Designing a minibinder against an Actinomycetes rhodanese domain-containing protein

The target was a rhodanese domain-containing protein from Actinomycetes, possibly a single domain of it.

Target sequence: MSVVDSISAAEALSHTREGDAVVVDARPQVVRHQGSLPGAVVVDPTDVRSRLAPTPSGTFPVIGHRDTEINVVSVSSQAPRIAEQIADLGYTNVHYVDGGFPALRRTTP

Starting binder sequence: SLMKIYKEARKDFLEDVDYKKFSVDELNKMFRQHLKETHPGLSKKNVSLLVKLFKVYIKKYKANN

The two are predicted to dock like this:
């Protein structure tokens, strides 16, 4: 069982802007309309495994590489579980954003 | 337990949704959908029960906030 740590909203934003980190937006559809996360890979929380699993040849077609930094955004009770599911698929650099979308909104100028 | 699910879902929903923009009826409809998306294993009966609890709560919550 993979253990996944949190990342602050400020660090998550910095890593996306200044590096090649990918935000996975795994919020329920009903709350995604509260505001967009431009550039994020949108993944319904029920589809995480089907969308992000590697191919039989071991490639990762949606994210591109198993070592890509992935920062998960969802609602508070779901984000750690979703991040663990992603890590269980073989991704080696997965965090969830502490405070989720509200924290990202507050941090974005 | 069902009550644990309710309290978690309620907290998640109210953290992410700007409740002041929506009516009680709109919030209740949104909460029902939120439960279906976050807890797809809940029976229709249990979803309806939790939505009824939410409606009572959200009326008081909007009145006091």
């Amino acid at each position: 069982m993979s253990v996944v740590d949190s990342i602050s909203a400020a660090e998550a934003l910095s890593h996306t802007r200044e590096g090649d980190a990918v935000v996975v937006d795994a919020r329920p559809q009903v709350v995604r309309h509260q505001g967009s996360l431009p550039g994020a890979v949108v993944v319904d929380p029920t589809d995480v495994r089907s969308r992000l699993a590697p191919t039989p040849s071991g490639t990762f077609p949606v994210i591109g590489h198993r070592d890509t930094e992935i920062n998960v955004v969802s609602v508070s009770s779901q984000a750690p579980r979703i991040a663990e599911q992603i890590a269980d698929l073989g991704y080696t650099n997965v965090h969830y954003v502490d405070g989720g979308f509200p924290a990202l909104r507050r941090t974005t100028p | 337990s069902l009550m644990k699910i309710y309290k978690e879902a309620r907290k998640d929903f109210l953290e992410d949704v700007d409740y002041k923009k929506f009516s009680v009826d709109e919030l209740n409809k949104m909460f029902r959908q939120h439960l279906k998306e976050t807890h797809p294993g809940l029976s229709k009966k249990n979803v309806s029960l939790l939505v009824k609890l939410f409606k009572v709560y959200i009326k008081k919550y909007k009145a006091n906030n």

All structures and changes in binding described here were predicted by a computational model, and none was measured.

The first variant, Val17Phe, scored below the starting design, which remained the template. Binder residue 17 lay in the loop after the first helix, where valine rested against the target's Gln34. Phenylalanine met the same residue, so the larger ring brought no new partner in this setting. The contacts did not otherwise explain the drop.

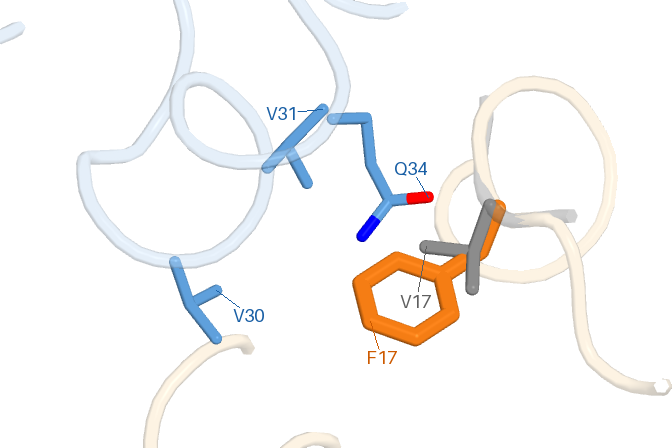
Val17Phe beside target Val30, Val31 and Gln34, with the old side chain in gray, the new one in orange and target residues in blue. Dashes in these pictures mark polar contacts in a single prediction; the text follows the consensus of the predictions, so the two can differ.

Asp12Tyr produced a large predicted loss. From the binder's first helix, Asp12 had lain against the target's Val75 and Ser77, hydrogen bonding to the backbone of Ser76 and Ser77 and to the Ser77 side chain. With tyrosine, the model could not place the binder reliably. A small carboxylate suits a loop that offers backbone amides and serine hydroxyls, and a bulky ring probably could not reproduce that fit.

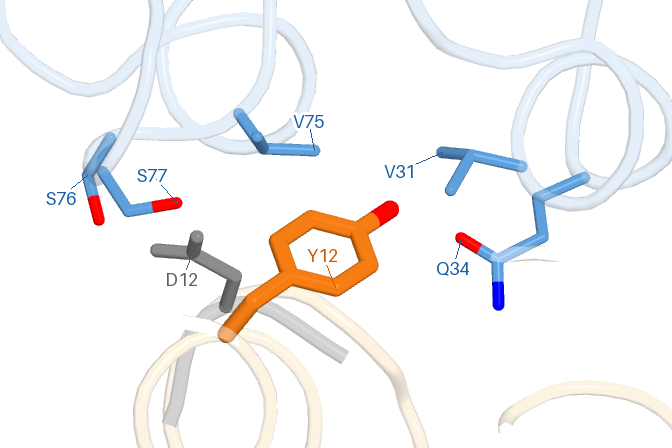
Asp12Tyr with target Val31, Gln34, Val75, Ser76 and Ser77.

Asp12Ala/Gln33Leu also scored far below the template and had no dependable docked position. Alanine removed the carboxylate that held the target's serine loop, while leucine replaced a second-helix glutamine that had leaned on target Val30. Losing the Asp12 hydrogen bonds was a plausible cause, but the mutations were not tested separately.

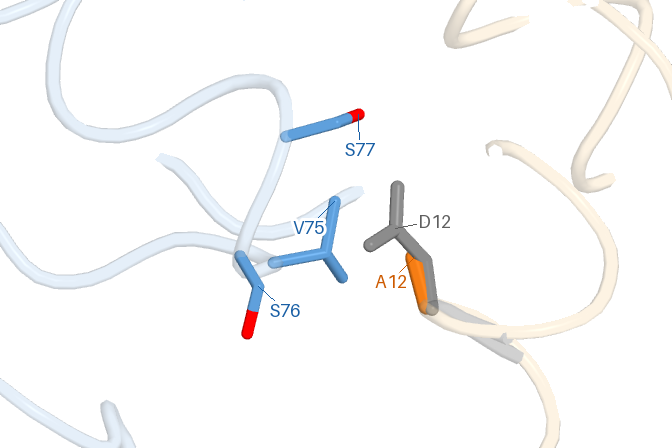
Asp12Ala near target Val75, Ser76 and Ser77, with the variant laid onto the template's pose.

His34Ile gave a large predicted loss. In the binder's second helix, His34 had covered the target's Pro28 and Val30. Isoleucine kept Val30 and reached Val31, but both it and binder Thr38 lost touch with Pro28. New contacts from binder Asp16 to target Val75 and, through a backbone hydrogen bond, Gln34 did not compensate. Although this patch is nonpolar, a side chain that branches close to the backbone may have been the wrong shape for it.

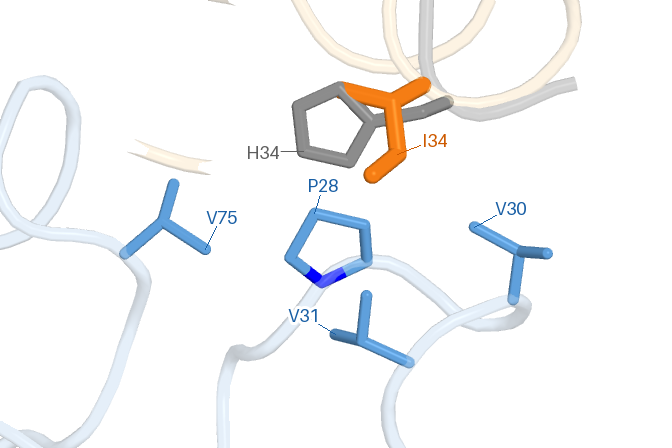
His34Ile among target Pro28, Val30, Val31 and Val75.

Shortening a second-helix side chain with Glu37Asp put the design far below the template. Glu37 had lain along the target's Pro28 and Gln29 and hydrogen bonded to the backbone of Gln29 and Val30, at the start of a target helix. Exposed amides at such a site welcome a carboxylate. Aspartate retained the Pro28 contact and the Gln29 bond but missed the Val30 backbone. Binder Gln33 also came away from Val30, and His34 from Pro28 and Val30. The charge was unchanged, so reach appeared to matter.

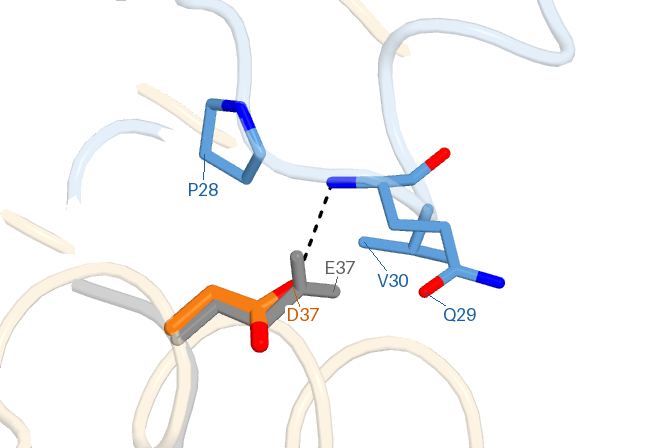
Glu37Asp against target Pro28, Gln29 and Val30.

For Gln33Tyr, the predicted loss was again large. The binder's glutamine had simply rested on target Val30, yet with tyrosine the placement of the whole binder became uncertain. The rigid ring may have been hard to accommodate, though so modest an original contact did not account for the size of the effect.

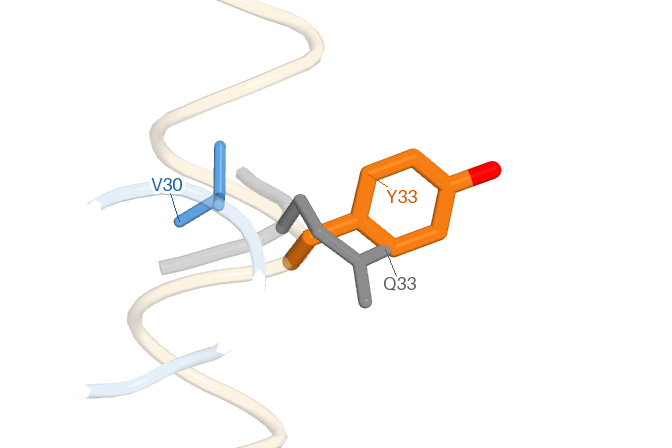
Gln33Tyr next to target Val30.

Glu15Leu/Asp16Tyr, at the end of the binder's first helix, scored below the template. Leucine gave up Glu15's hydrogen bond to target Ser76 and only grazed that residue. Whereas Asp16 had touched just Pro102 on the target, tyrosine also reached Val31 and Val75 and formed hydrogen bonds with Ser76 and Gln34. The neighboring binder loop shifted toward target His33, and Asp18 lost its backbone bond to Gln34. Binder Asp12 also lost its bond to the Ser76 backbone, and His34 left Pro28. The disturbed polar contacts may have outweighed the new packing, but neither mutation could be blamed alone.

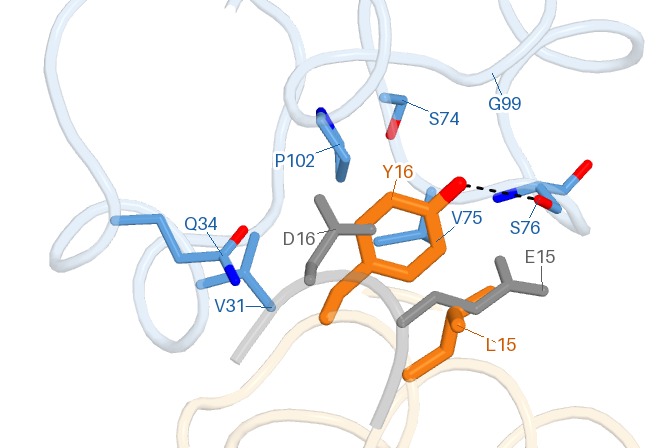
Glu15Leu/Asp16Tyr with target Val31, Gln34, Val75, Ser76 and Pro102 among the surrounding residues.

A large predicted loss followed from Glu15Phe/Glu37His, for which the model found no convincing binding arrangement. The pair removed the carboxylates that had bonded to target Ser76 and to the backbone of Gln29 and Val30. Neither ring was likely to replace those interactions, although their separate costs were unknown.

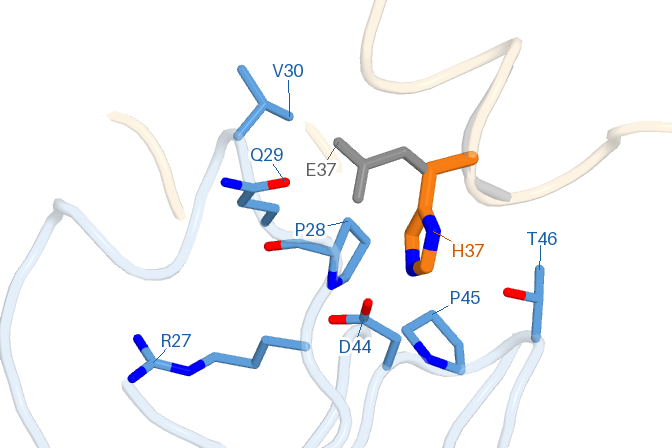
Glu37His near target Arg27, Pro28, Gln29 and Val30, with the variant superimposed on the template's pose.

Phe22Trp/Glu37Lys fell far below the template and likewise could not be docked with confidence. Phe22, in the binder's loop, had only brushed target Gln34. Lysine at position 37 put a positively charged donor where the target's backbone amides needed an acceptor. That seemed the likelier problem, but an effect of the tryptophan could not be excluded.

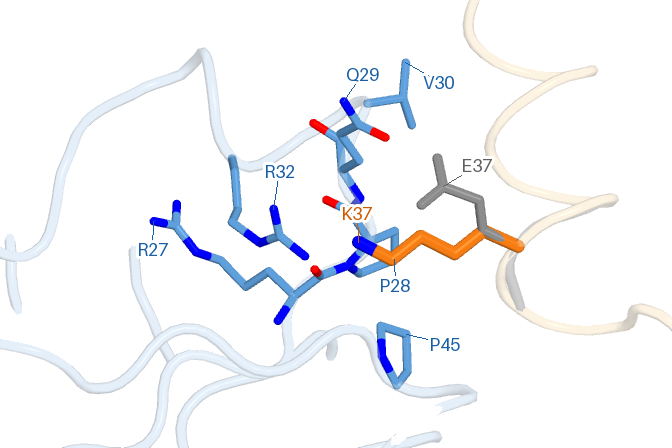
Glu37Lys near target Pro28, Gln29, Val30 and Arg32, with the variant laid onto the template's pose.

Glu8Gln/Asp12Leu brought a large predicted loss and left the binder's position unresolved. Glu8, in the first helix, had been at the fringe of target Ser77. Leucine is close to aspartate in size and branching, but its side chain cannot hydrogen bond to the serine loop. Together with the tyrosine and alanine variants, this suggested that binder position 12 needed its polar group, although Glu8Gln was not isolated.

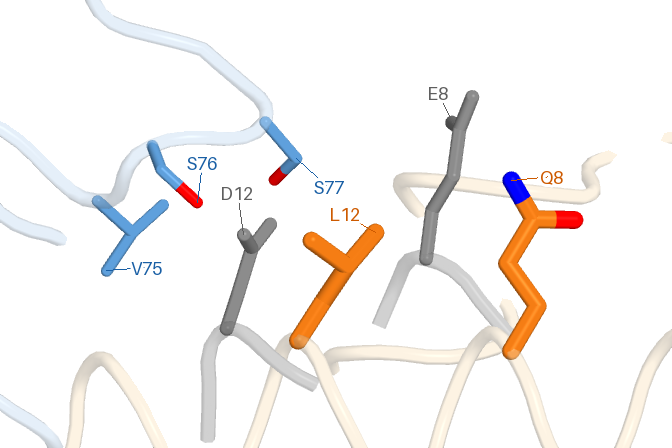
Glu8Gln/Asp12Leu alongside target Val75, Ser76 and Ser77.

Asp16Glu gave a predicted gain and became the template. The longer binder side chain kept its contact with target Pro102 and extended to Val31 and Val75. Elsewhere, binder His34 moved from Pro28 and Val30 to Val75, and Asp18 lost its backbone bond to target Gln34. The extra methylene probably let residue 16 cover more nonpolar surface while keeping its charge. Tyrosine had reached the same residues, but with greater bulk and in a variant that lacked Glu15.

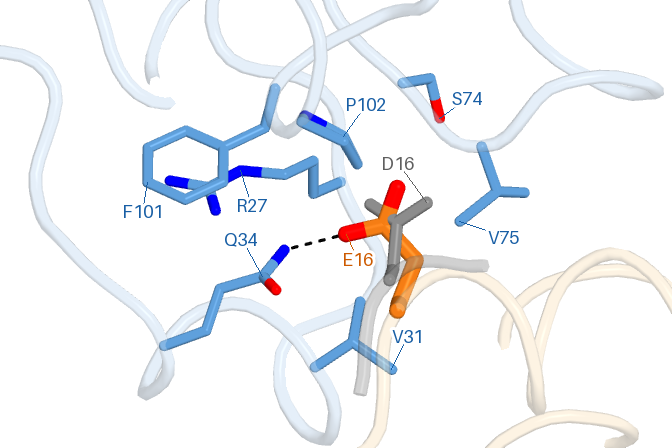
Asp16Glu with target Val31, Val75 and Pro102 and their neighbors.

On the new template, Glu37Trp caused a large predicted loss, with no trustworthy model of the complex. Tryptophan could not accept the hydrogen bonds that glutamate took from the backbone of target Gln29 and Val30, and its bulk may have added to the difficulty.

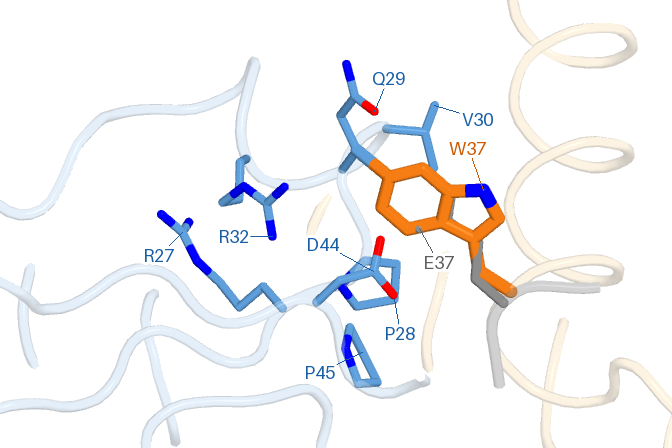
Glu37Trp near target Arg27, Pro28, Gln29, Val30 and Arg32.

Val17Phe/His34Leu scored above the Asp16Glu template and replaced it. Binder Val17 had by then been only skimming target Val31, whereas phenylalanine lay against Val30, Val31 and Gln34. Leucine at binder position 34 traded histidine's Val75 contact for Pro28 and Val30. Binder Thr38 lost its contact with target Pro28, and Pro40 its contact with Thr46. The new side chains appeared to enclose the target's nonpolar patch around Val30 together, with leucine reaching Pro28 as isoleucine had not. Val17Phe alone had lowered the score of the starting design, so any benefit from it probably depended on Glu16, Leu34 or both. Neither mutation was tested alone on this template.

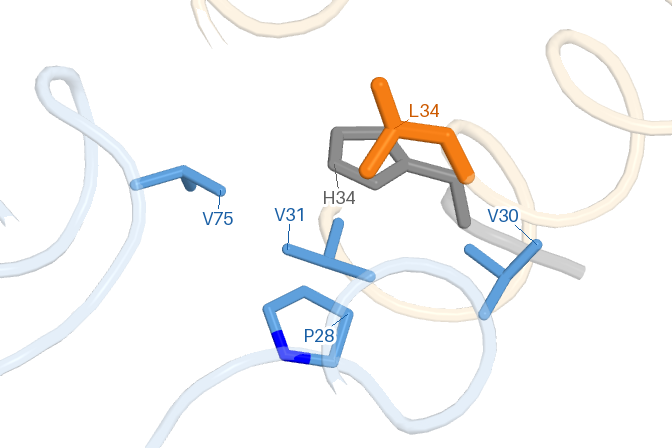
His34Leu against target Pro28, Val30, Val31 and Val75.

Leu53Ala left predicted binding essentially unchanged and was not carried forward. This position, in the binder's third helix, made no lasting contact with the target as either leucine or alanine, consistent with the lack of effect.

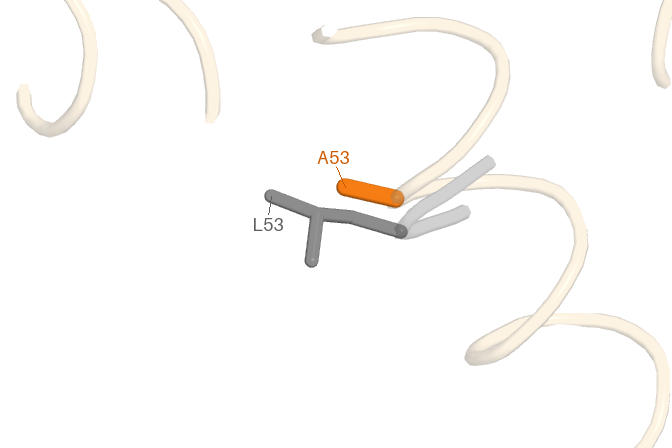
Leu53Ala, with no target residue close enough to be drawn.

Glu37Leu/Thr38Asn scored far below the template. Asparagine preserved the contact that binder Thr38 had made with target Gln78. Leucine still touched target Pro28, but lost Gln29 and the hydrogen bonds to the Gln29 and Val30 backbone. The mutations were not separated, though the result agreed with every other replacement of Glu37 in suggesting that packing could not stand in for a well-placed carboxylate.

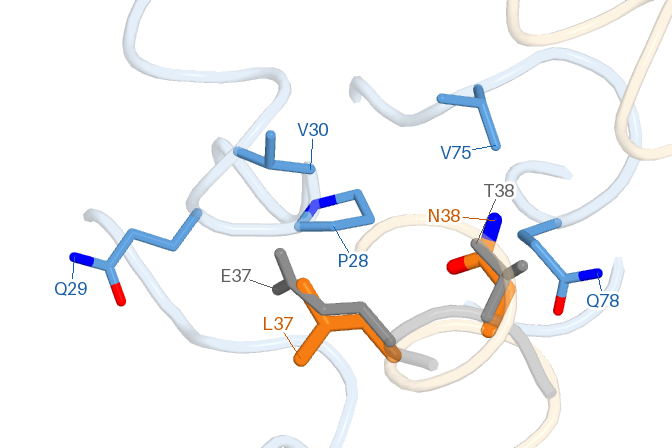
Glu37Leu/Thr38Asn with target Pro28, Gln29, Val30, Val75 and Gln78.

Glu8Asp/Arg10Thr scored about level with the template, which was retained. Binder Glu8 now rested against target Ser77, and the shorter aspartate did the same. Position 10, also in the first helix, had no steady partner on the target before or after.

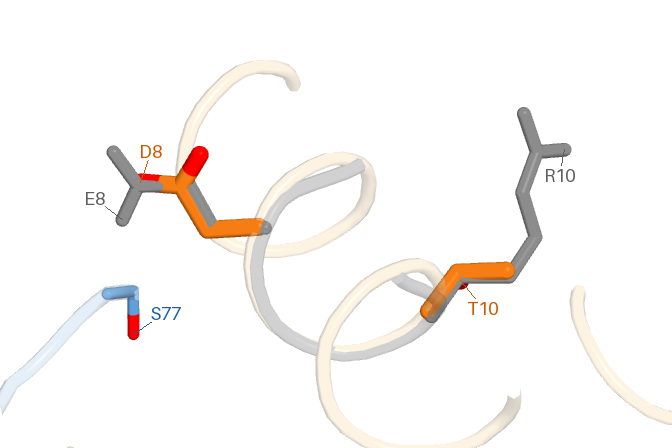
Glu8Asp/Arg10Thr with target Ser77.

Arg10Thr alone made no appreciable difference to the prediction either, and was not kept. Neither side chain engaged the target consistently, so this binder position seemed to contribute little to the interface.

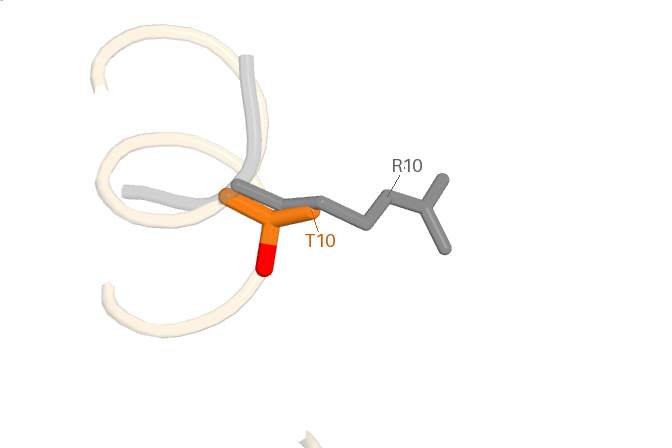
Arg10Thr, with no target residue near enough to appear.

The best design overall carried Asp16Glu/Val17Phe/His34Leu. It scored far above the starting design, and its interface was predicted with confidence.

Final binder sequence: SLMKIYKEARKDFLEEFDYKKFSVDELNKMFRQLLKETHPGLSKKNVSLLVKLFKVYIKKYKANN

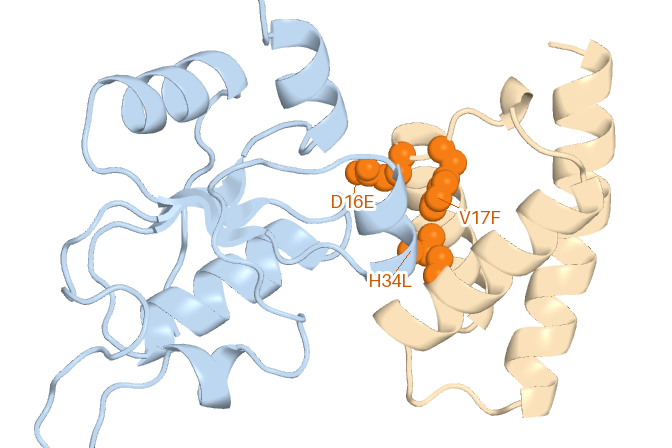
The final complex, with the target in pale blue, the binder in pale orange and the side chains that differ from the start as orange spheres.

The predictions favored a binder with acidic anchors on either side of a nonpolar center. Binder Asp12 held the target's Ser76 and Ser77 loop, supported by Glu15 at Ser76, while Glu37 met the backbone of target Gln29 and Val30. Between them, the model preferred Glu16 reaching across target Val31, Val75 and Pro102, with Phe17 and Leu34 as a pair covering Pro28, Val30, Val31 and Gln34. Binder Gln33 and Thr38 completed the edge at target Val30 and Gln78, while changes at positions 8, 10 and 53 were tolerated where the design otherwise stayed intact.

The predictions argued against replacing Asp12 or Glu37, even with aspartate at position 37, and against tyrosine at 33 or isoleucine at 34. They favored added packing around the target's Val30 and Val31 when its shape fitted the neighboring side chains and the acidic anchors kept their hydrogen bonds.